Substitutions in a nanobody against a Pseudomonas peptidase

The target is a peptidase from an unclassified Pseudomonas, possibly a single domain of it.

Target sequence: MPFTQLNQELRHDLKQAADLLNWCGVDLSKLSVRLSEAGREEDAQEALRIAQALQETEDKLTEYADEVRVGRIVRGKAE

Starting nanobody, numbered sequentially along the chain: EVQLVESGGGLVQPGGSLRLSCAASGRTSSIRSMGWYRQAPGKGRELVAGINTKSGSTGYADSVKGRFTISRDNAKNTLYLQMNSLRPEDTAVYYCAFLEIKLWDVPASLVNYWGQGTLVTVSS

Folding the sequences together gives this model.
């Protein structure tokens, strides 16, 4: 399989995973706001911590996808 | 840990302008959004303006739209608020806020880091 096709597939998978983390992180941030507005401050802070972790991981995967795009990360065949 | 220091507050006549600055120091790599809040006497802190650090998208409270502009200097880790056409009701202590999430339109209790505040007084 050509090196370029393997890299295109890897980049696509990384971007899809990052998009999921973004969606979850944003929705959980909105839940944190609703919990805070309801006076549930401990629960709001817990949701906020989880949202922060999701967005941190999203940033890492986005960085890896870019490194694949520019050729600093390469998916090869196992031989 | 992030430390925030605001400057630029003062006394100004109605219709005047001020530019607030917020200098950030420490480890800012986890910061995903930033904003300005204000607190008038006897009231809670309210969001004035916010900005996302990656996309650069901005938002404003209705009471300041068209008069205030939030911006940042990425190289200097500095957040700004340009305040034009100031009114007496803009009188407040203004606070810089940094957040570790992308959503900046949040209650004050969810802000990660605060500055000490800078007083803006709009009066004749």
């Amino acid at each position: 399989m050509p090196f370029t096709q393997l890299n295109q597939e890897l980049r696509h998978d990384l971007k899809q995973a990052a998009d999921l983390l973004n969606w979850c992180g944003v929705d959980l941030s909105k839940l944190s706001v609703r919990l805070s507005e309801a006076g549930r401050e401990e629960d709001a802070q817990e949701a906020l911590r989880i949202a922060q972790a999701l967005q941190e991981t999203e940033d890492k995967l986005t960085e890896y996808a870019d490194e694949v795009r520019v050729g600093r990360i390469v998916r090869g065949k196992a031989e | 840990e992030v430390q925030l220091v605001e400057s630029g507050g003062g006394l100004v006549q109605p219709g005047g302008s001020l530019r607030l600055s917020c200098a950030a120091s420490g480890r800012t790599s986890s910061i995903r959004s930033m904003g300005w809040y204000r607190q008038a006497p006897g009231k809670g802190r309210e969001l004035v303006a916010g900005i996302n650090t990656k996309s650069g998208s901005t938002g404003y409270a209705d009471s300041v739209k068209g008069r205030f502009t939030i911006s940042r200097d990425n190289a200097k880790n500095t957040l700004y608020l340009q305040m034009n056409s100031l009114r007496p009701e803009d009188t407040a202590v203004y606070y810089c806020a940094f957040l570790e999430i992308k959503l900046w339109d949040v209650p004050a209790s969810l802000v990660n880091y605060w500055g000490q505040g800078t007083l803006v007084t709009v009066s004749s």

All structures and binding changes here are computed predictions, not measurements.

1. K102Q and D105E, both in CDR3, are predicted to destabilize the complex greatly. In the baseline, binder Lys102 forms a salt bridge with target Glu58 and hydrogen-bonds to Asn22, while binder Asp105 only grazes target Val33. Neutral glutamine cannot keep the salt bridge, a plausible cost, but the design has no reliable pose to check.

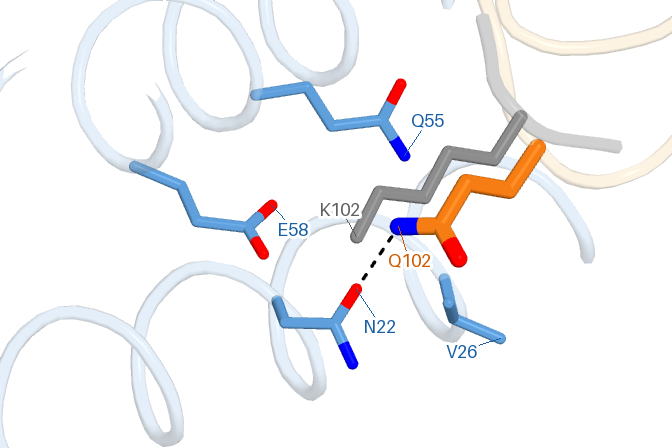
K102Q near target Asn22, Val26, Gln55 and Glu58, with the old side chain gray, the new one orange and target residues blue. In every panel, a dashed line is a polar contact in that particular model; the description keeps to bonds found in a majority of the models.

2. With V106F and S109R in CDR3, predicted binding is sharply reduced. Binder Val106 rests against target Val33, and binder Ser109 hydrogen-bonds to target Ser36 and Glu41. Both replacements are much bulkier and may crowd this stretch of helix, though their placement is uncertain.

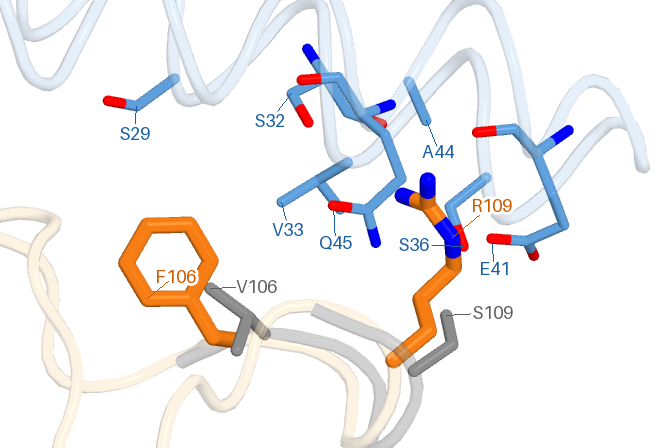
S109R and V106F overlaid on the baseline pose, near target Val33, Ser36, Glu41 and Gln45.

3. The design with L103S and S109V in CDR3 ranks far worse, and its docking is unresolved. Serine offers less surface than binder Leu103 lays against target Ser29 and Lys30. Valine at 109 lacks the hydroxyl that bonds to target Ser36 and Glu41. Either loss could matter.

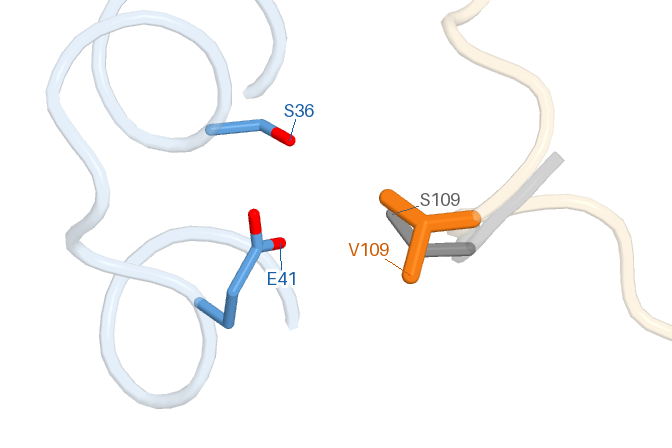
S109V beside target Ser36 and Glu41.

4. R32L in CDR1 and K102R in CDR3 make the modelled interaction much weaker. Binder Arg32 lies along target Gln55 and Glu56 and pairs with Asp59, a salt bridge that leucine cannot form. Arginine keeps the charge at 102, but with no dependable pose it is unclear whether it still reaches target Glu58.

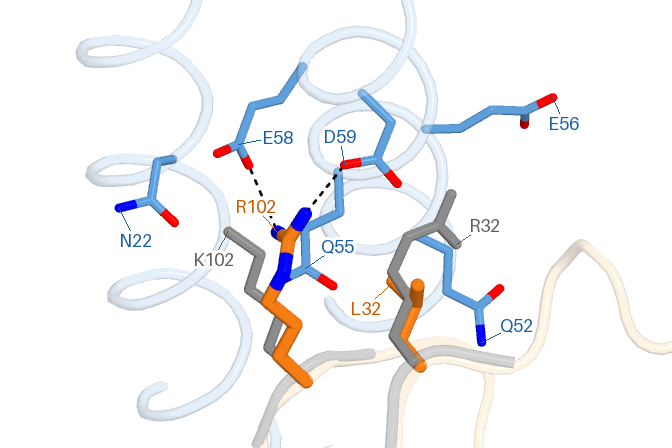
K102R and R32L near target Asn22, Gln55, Glu56, Glu58 and Asp59.

5. R32G with P107R in CDR3 is predicted to destabilize the complex severely. Glycine removes the side chain that pairs with target Asp59. Binder Pro107 sits against target Val33, and arginine there may both suit that nonpolar surface poorly and loosen the loop. No credible binding geometry emerges.

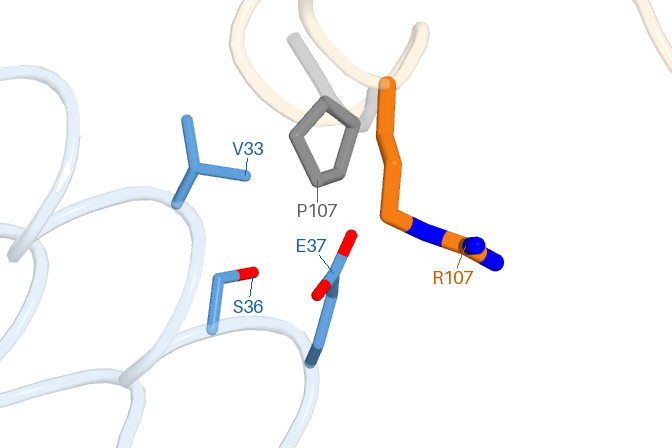
P107R near target Val33, Ser36 and Glu37.

6. Pairing R32K with I101A in CDR3 gives a design that ranks far worse. Binder Lys32 keeps the salt bridge to target Asp59 and adds one to Glu56. Binder Ala101, however, only brushes target Leu48 and Gln52, where isoleucine fitted snugly. Lost nonpolar packing is a likely cost, and new contacts from binder Leu110 to target Ala44 and binder Asn112 to target Gln52 do not rescue the design.

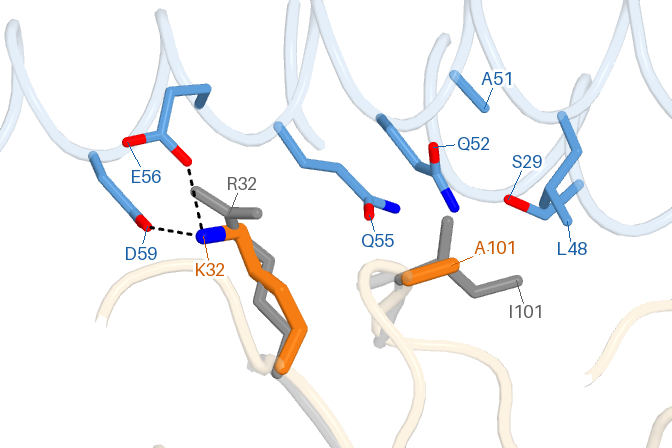
R32K and I101A near target Leu48, Gln52, Gln55, Glu56 and Asp59.

7. Under R32S and V106M, predicted binding is greatly reduced. Binder Ser32 hydrogen-bonds to target Gln55 but gives up the Asp59 salt bridge, and binder Glu100 loses contact with target Gln52. Binder Met106 extends to target Leu48 as well as Val33, which apparently cannot offset those losses.

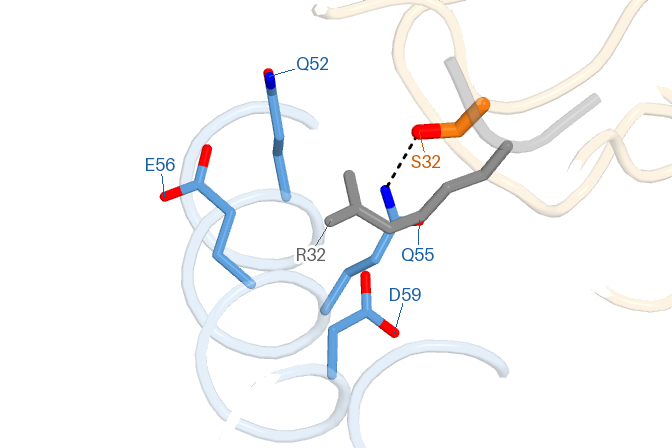
R32S near target Gln52, Gln55, Glu56 and Asp59.

8. The modelled interaction gets much weaker with D105R and L110I in CDR3. Binder Leu110 nestles among target Ser32, Val33, Ser36 and Leu48, and isoleucine, branching closer to the backbone, may fit less well. The charge reversal at 105 could also contribute, and the pose is too uncertain to tell.

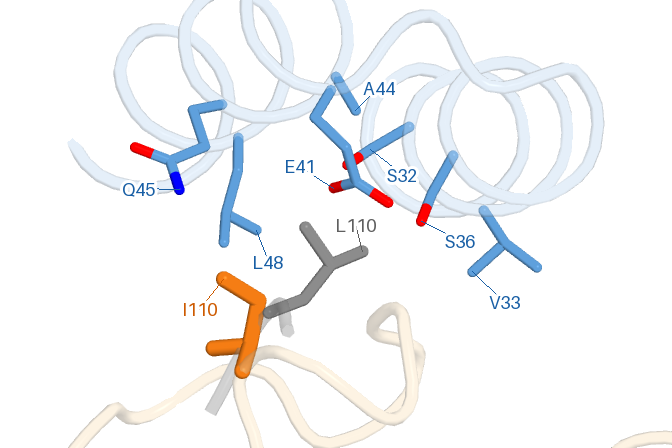
L110I among target Ser32, Val33, Ser36 and Leu48.

9. K102Y and L103H are predicted to stabilize the complex. Binder Tyr102 gives up lysine's bonds to target Asn22 and Glu58 but keeps the backbone hydrogen bond to Gln55. It lies against Gln55, Glu58 and Asp59 and hydrogen-bonds to Asp59. Binder Lys54, in CDR2, now supplies the salt bridge to target Glu58, and binder His103 retains leucine's contacts with target Ser29 and Lys30. The gain may come from adding a broad aromatic surface while Glu58 still has a partner. Both substitutions enter the baseline.

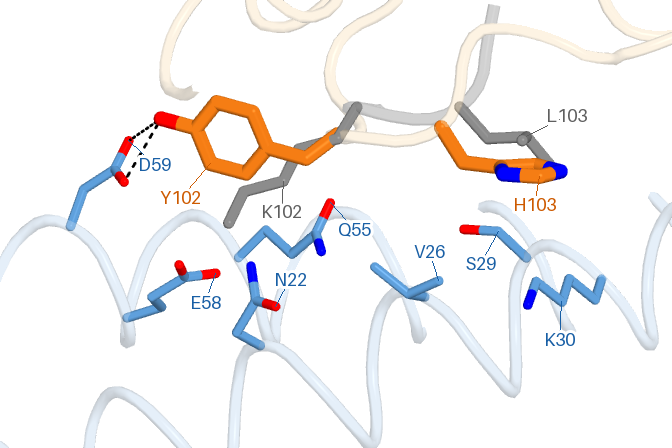
K102Y and L103H near target Ser29, Lys30, Gln55, Glu58 and Asp59.

10. With I101V and S109N, predicted binding is improved. Binder Val101 covers target Leu48, Ala51 and Gln52, as isoleucine does in the baseline. Binder Asn109 preserves the hydrogen bonds to target Ser36 and Glu41 and the backbone bond to Gln45. Elsewhere, binder Glu100 gains a hydrogen bond to target Gln52, while binder Val106 and Leu110 lose contact with target Val33 and Ser32, respectively. The loop may settle better, though the contacts give no clear explanation. Both substitutions are carried forward into the baseline.

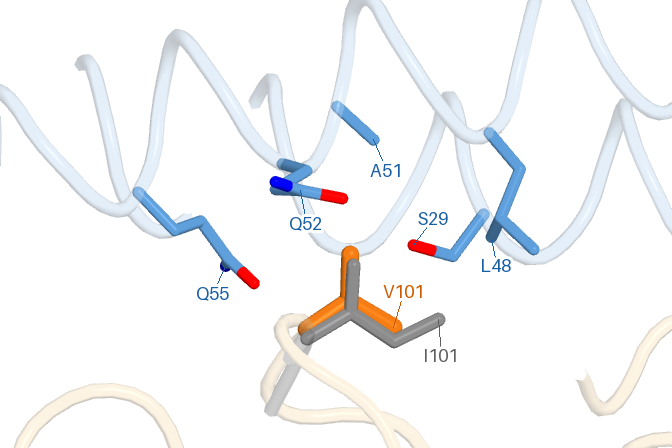
I101V near target Leu48, Ala51 and Gln52.

11. H103Y and L110R yield a design that ranks far worse and cannot be placed reliably. Binder Leu110 now sits against target Val33, Ser36, Ala44 and Gln45, where arginine would bring a long, charged chain to a partly nonpolar patch. Tyrosine at 103 may also be too large beside target Ser29 and Lys30.

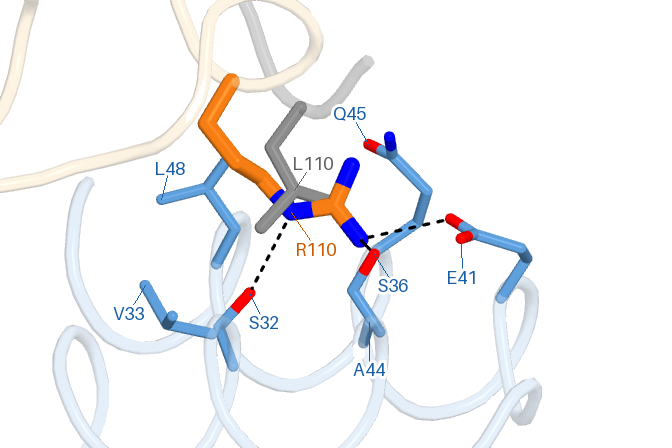
L110R among target Val33, Ser36, Ala44 and Gln45.

12. R32K and L110F leave predicted binding much reduced. Binder Lys32 reproduces arginine's contacts, while binder Phe110 trades target Ala44 and Gln45 for Ser32 and Leu48. The hydrogen bonds from binder Asn109 to target Ser36 and binder Glu100 to target Gln52 disappear. The ring may displace the loop, although lysine is not cleared of a role. The design also gains a salt bridge from binder Lys54 to target Asp59 and restores the Val106 contact with target Val33, so added contacts alone are a poor guide.

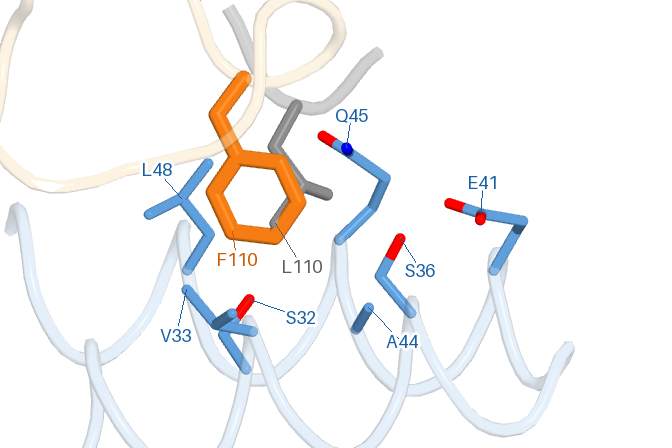
L110F among target Ser32, Val33, Ser36 and Leu48.

13. V101F and N109I are predicted to destabilize the complex markedly, leaving its geometry in doubt. Phenylalanine may overfill the space binder Val101 occupies by target Leu48, Ala51 and Gln52. Isoleucine at 109 has no polar group to bond with target Ser36 and Glu41.

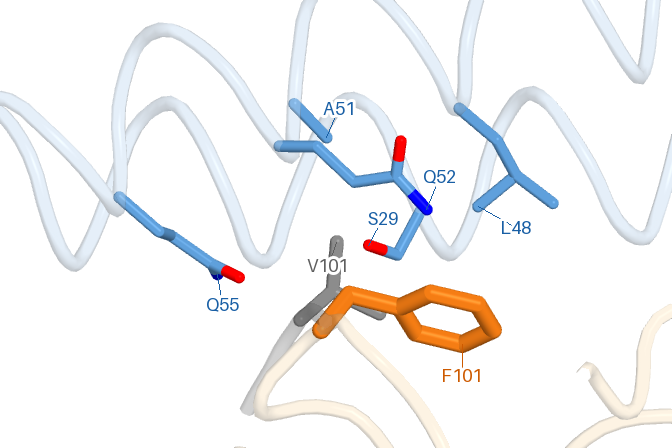
V101F near target Leu48, Ala51 and Gln52.

14. With E100P and Y102A in CDR3, the modelled interaction gets far weaker. Binder Pro100 removes a negative charge near target Glu56 but also the hydrogen bond to Gln52. Binder Ala102 keeps only the backbone bond to target Gln55, losing the ring's packing and the Asp59 hydrogen bond. Binder Asn109 also loses its backbone bond to target Gln45. These losses probably outweigh any relief of charge repulsion.

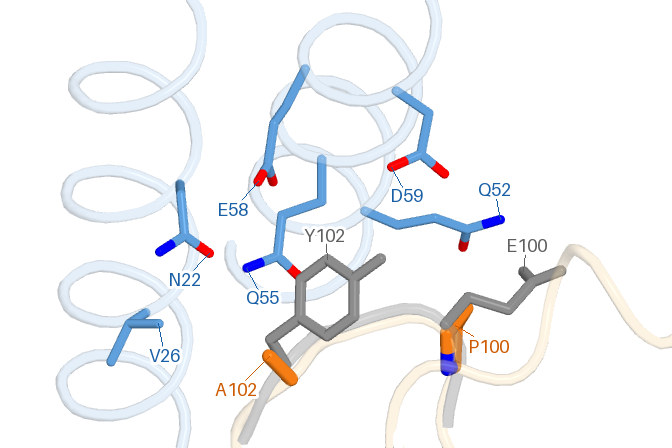
Y102A and E100P near target Gln52, Gln55, Glu58 and Asp59.

15. The design carrying K54I and L110T ranks far worse. Isoleucine cannot maintain the salt bridge from binder Lys54 to target Glu58, and threonine is shorter and more polar than the leucine against target Val33 and Ala44. Both ends of the interface may suffer, but no trustworthy pose confirms this.

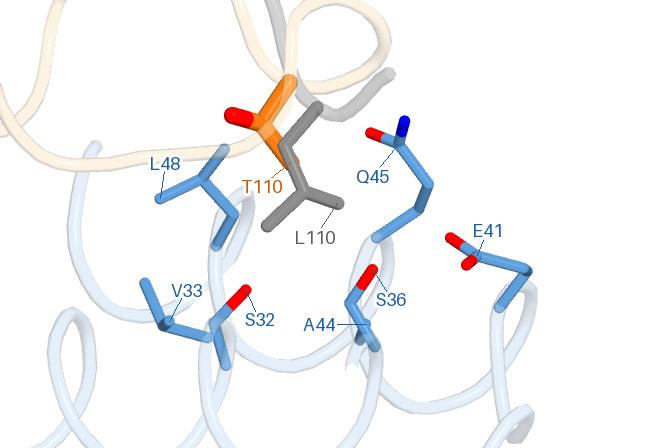
L110T overlaid on the baseline pose, near target Val33, Ser36, Ala44 and Gln45.

16. For E100Y and L110V, predicted binding is greatly reduced. Tyrosine replaces the binder carboxylate that bonds to target Gln52 with a bulky ring, and valine may be too short to span target Val33 and Ala44 as leucine does. The binder's position is again uncertain.

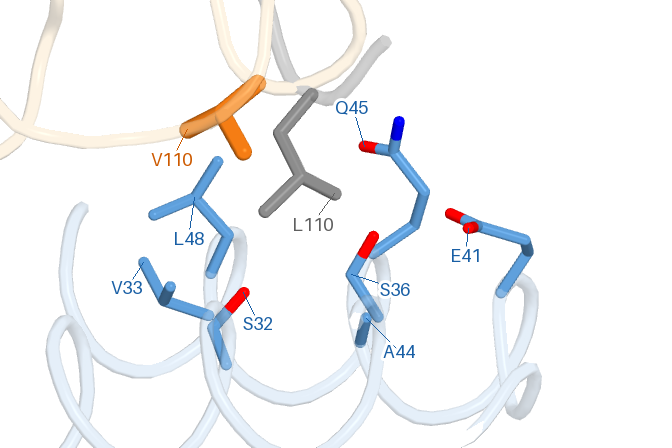
L110V overlaid on the baseline pose, near target Val33, Ser36, Ala44 and Gln45.

The best design is design 10, which carries I101V, K102Y, L103H and S109N. It ranks far better than the starting nanobody, and its interface is predicted with confidence.

Final sequence: EVQLVESGGGLVQPGGSLRLSCAASGRTSSIRSMGWYRQAPGKGRELVAGINTKSGSTGYADSVKGRFTISRDNAKNTLYLQMNSLRPEDTAVYYCAFLEVYHWDVPANLVNYWGQGTLVTVSS

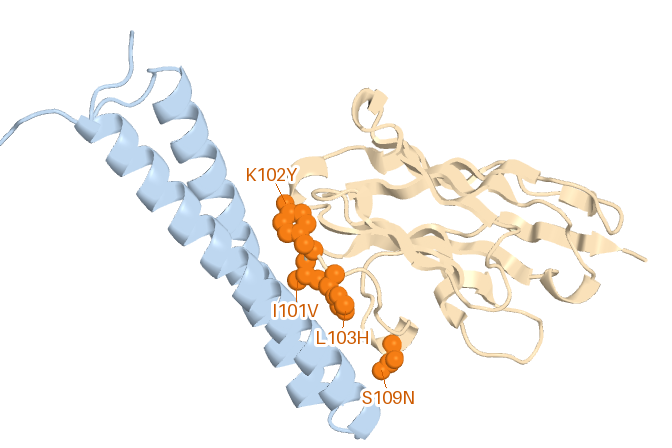
The final complex, with the target pale blue, the binder pale orange and side chains that differ from the start as orange spheres.

Substitutions always came in pairs, so preferences at single positions are inferences. The predictions favor a binder that covers the target's helices mainly with CDR3, while positive charges at binder Arg32 and Lys54 meet target Asp59 and Glu58. Beside that acidic patch, they favor tyrosine at binder position 102, with its backbone bonded to target Gln55 and its side chain to Asp59.

Along the rest of CDR3, they favor a medium aliphatic side chain, valine or isoleucine, at 101 against target Leu48, and histidine or leucine at 103 against target Ser29 and Lys30. Position 109 appears to need a small polar residue, asparagine or serine, for target Ser36 and Glu41. The best design also keeps binder Glu100 bonded to target Gln52, and binder Pro107 and Leu110 against target Val33.

The predictions argue against replacing Arg32 or Leu110, since every design that does so ranks far worse, even with similar side chains. They also disfavor alanine or phenylalanine at 101, stripping away the ring at 102, and nonpolar or bulky residues at 109.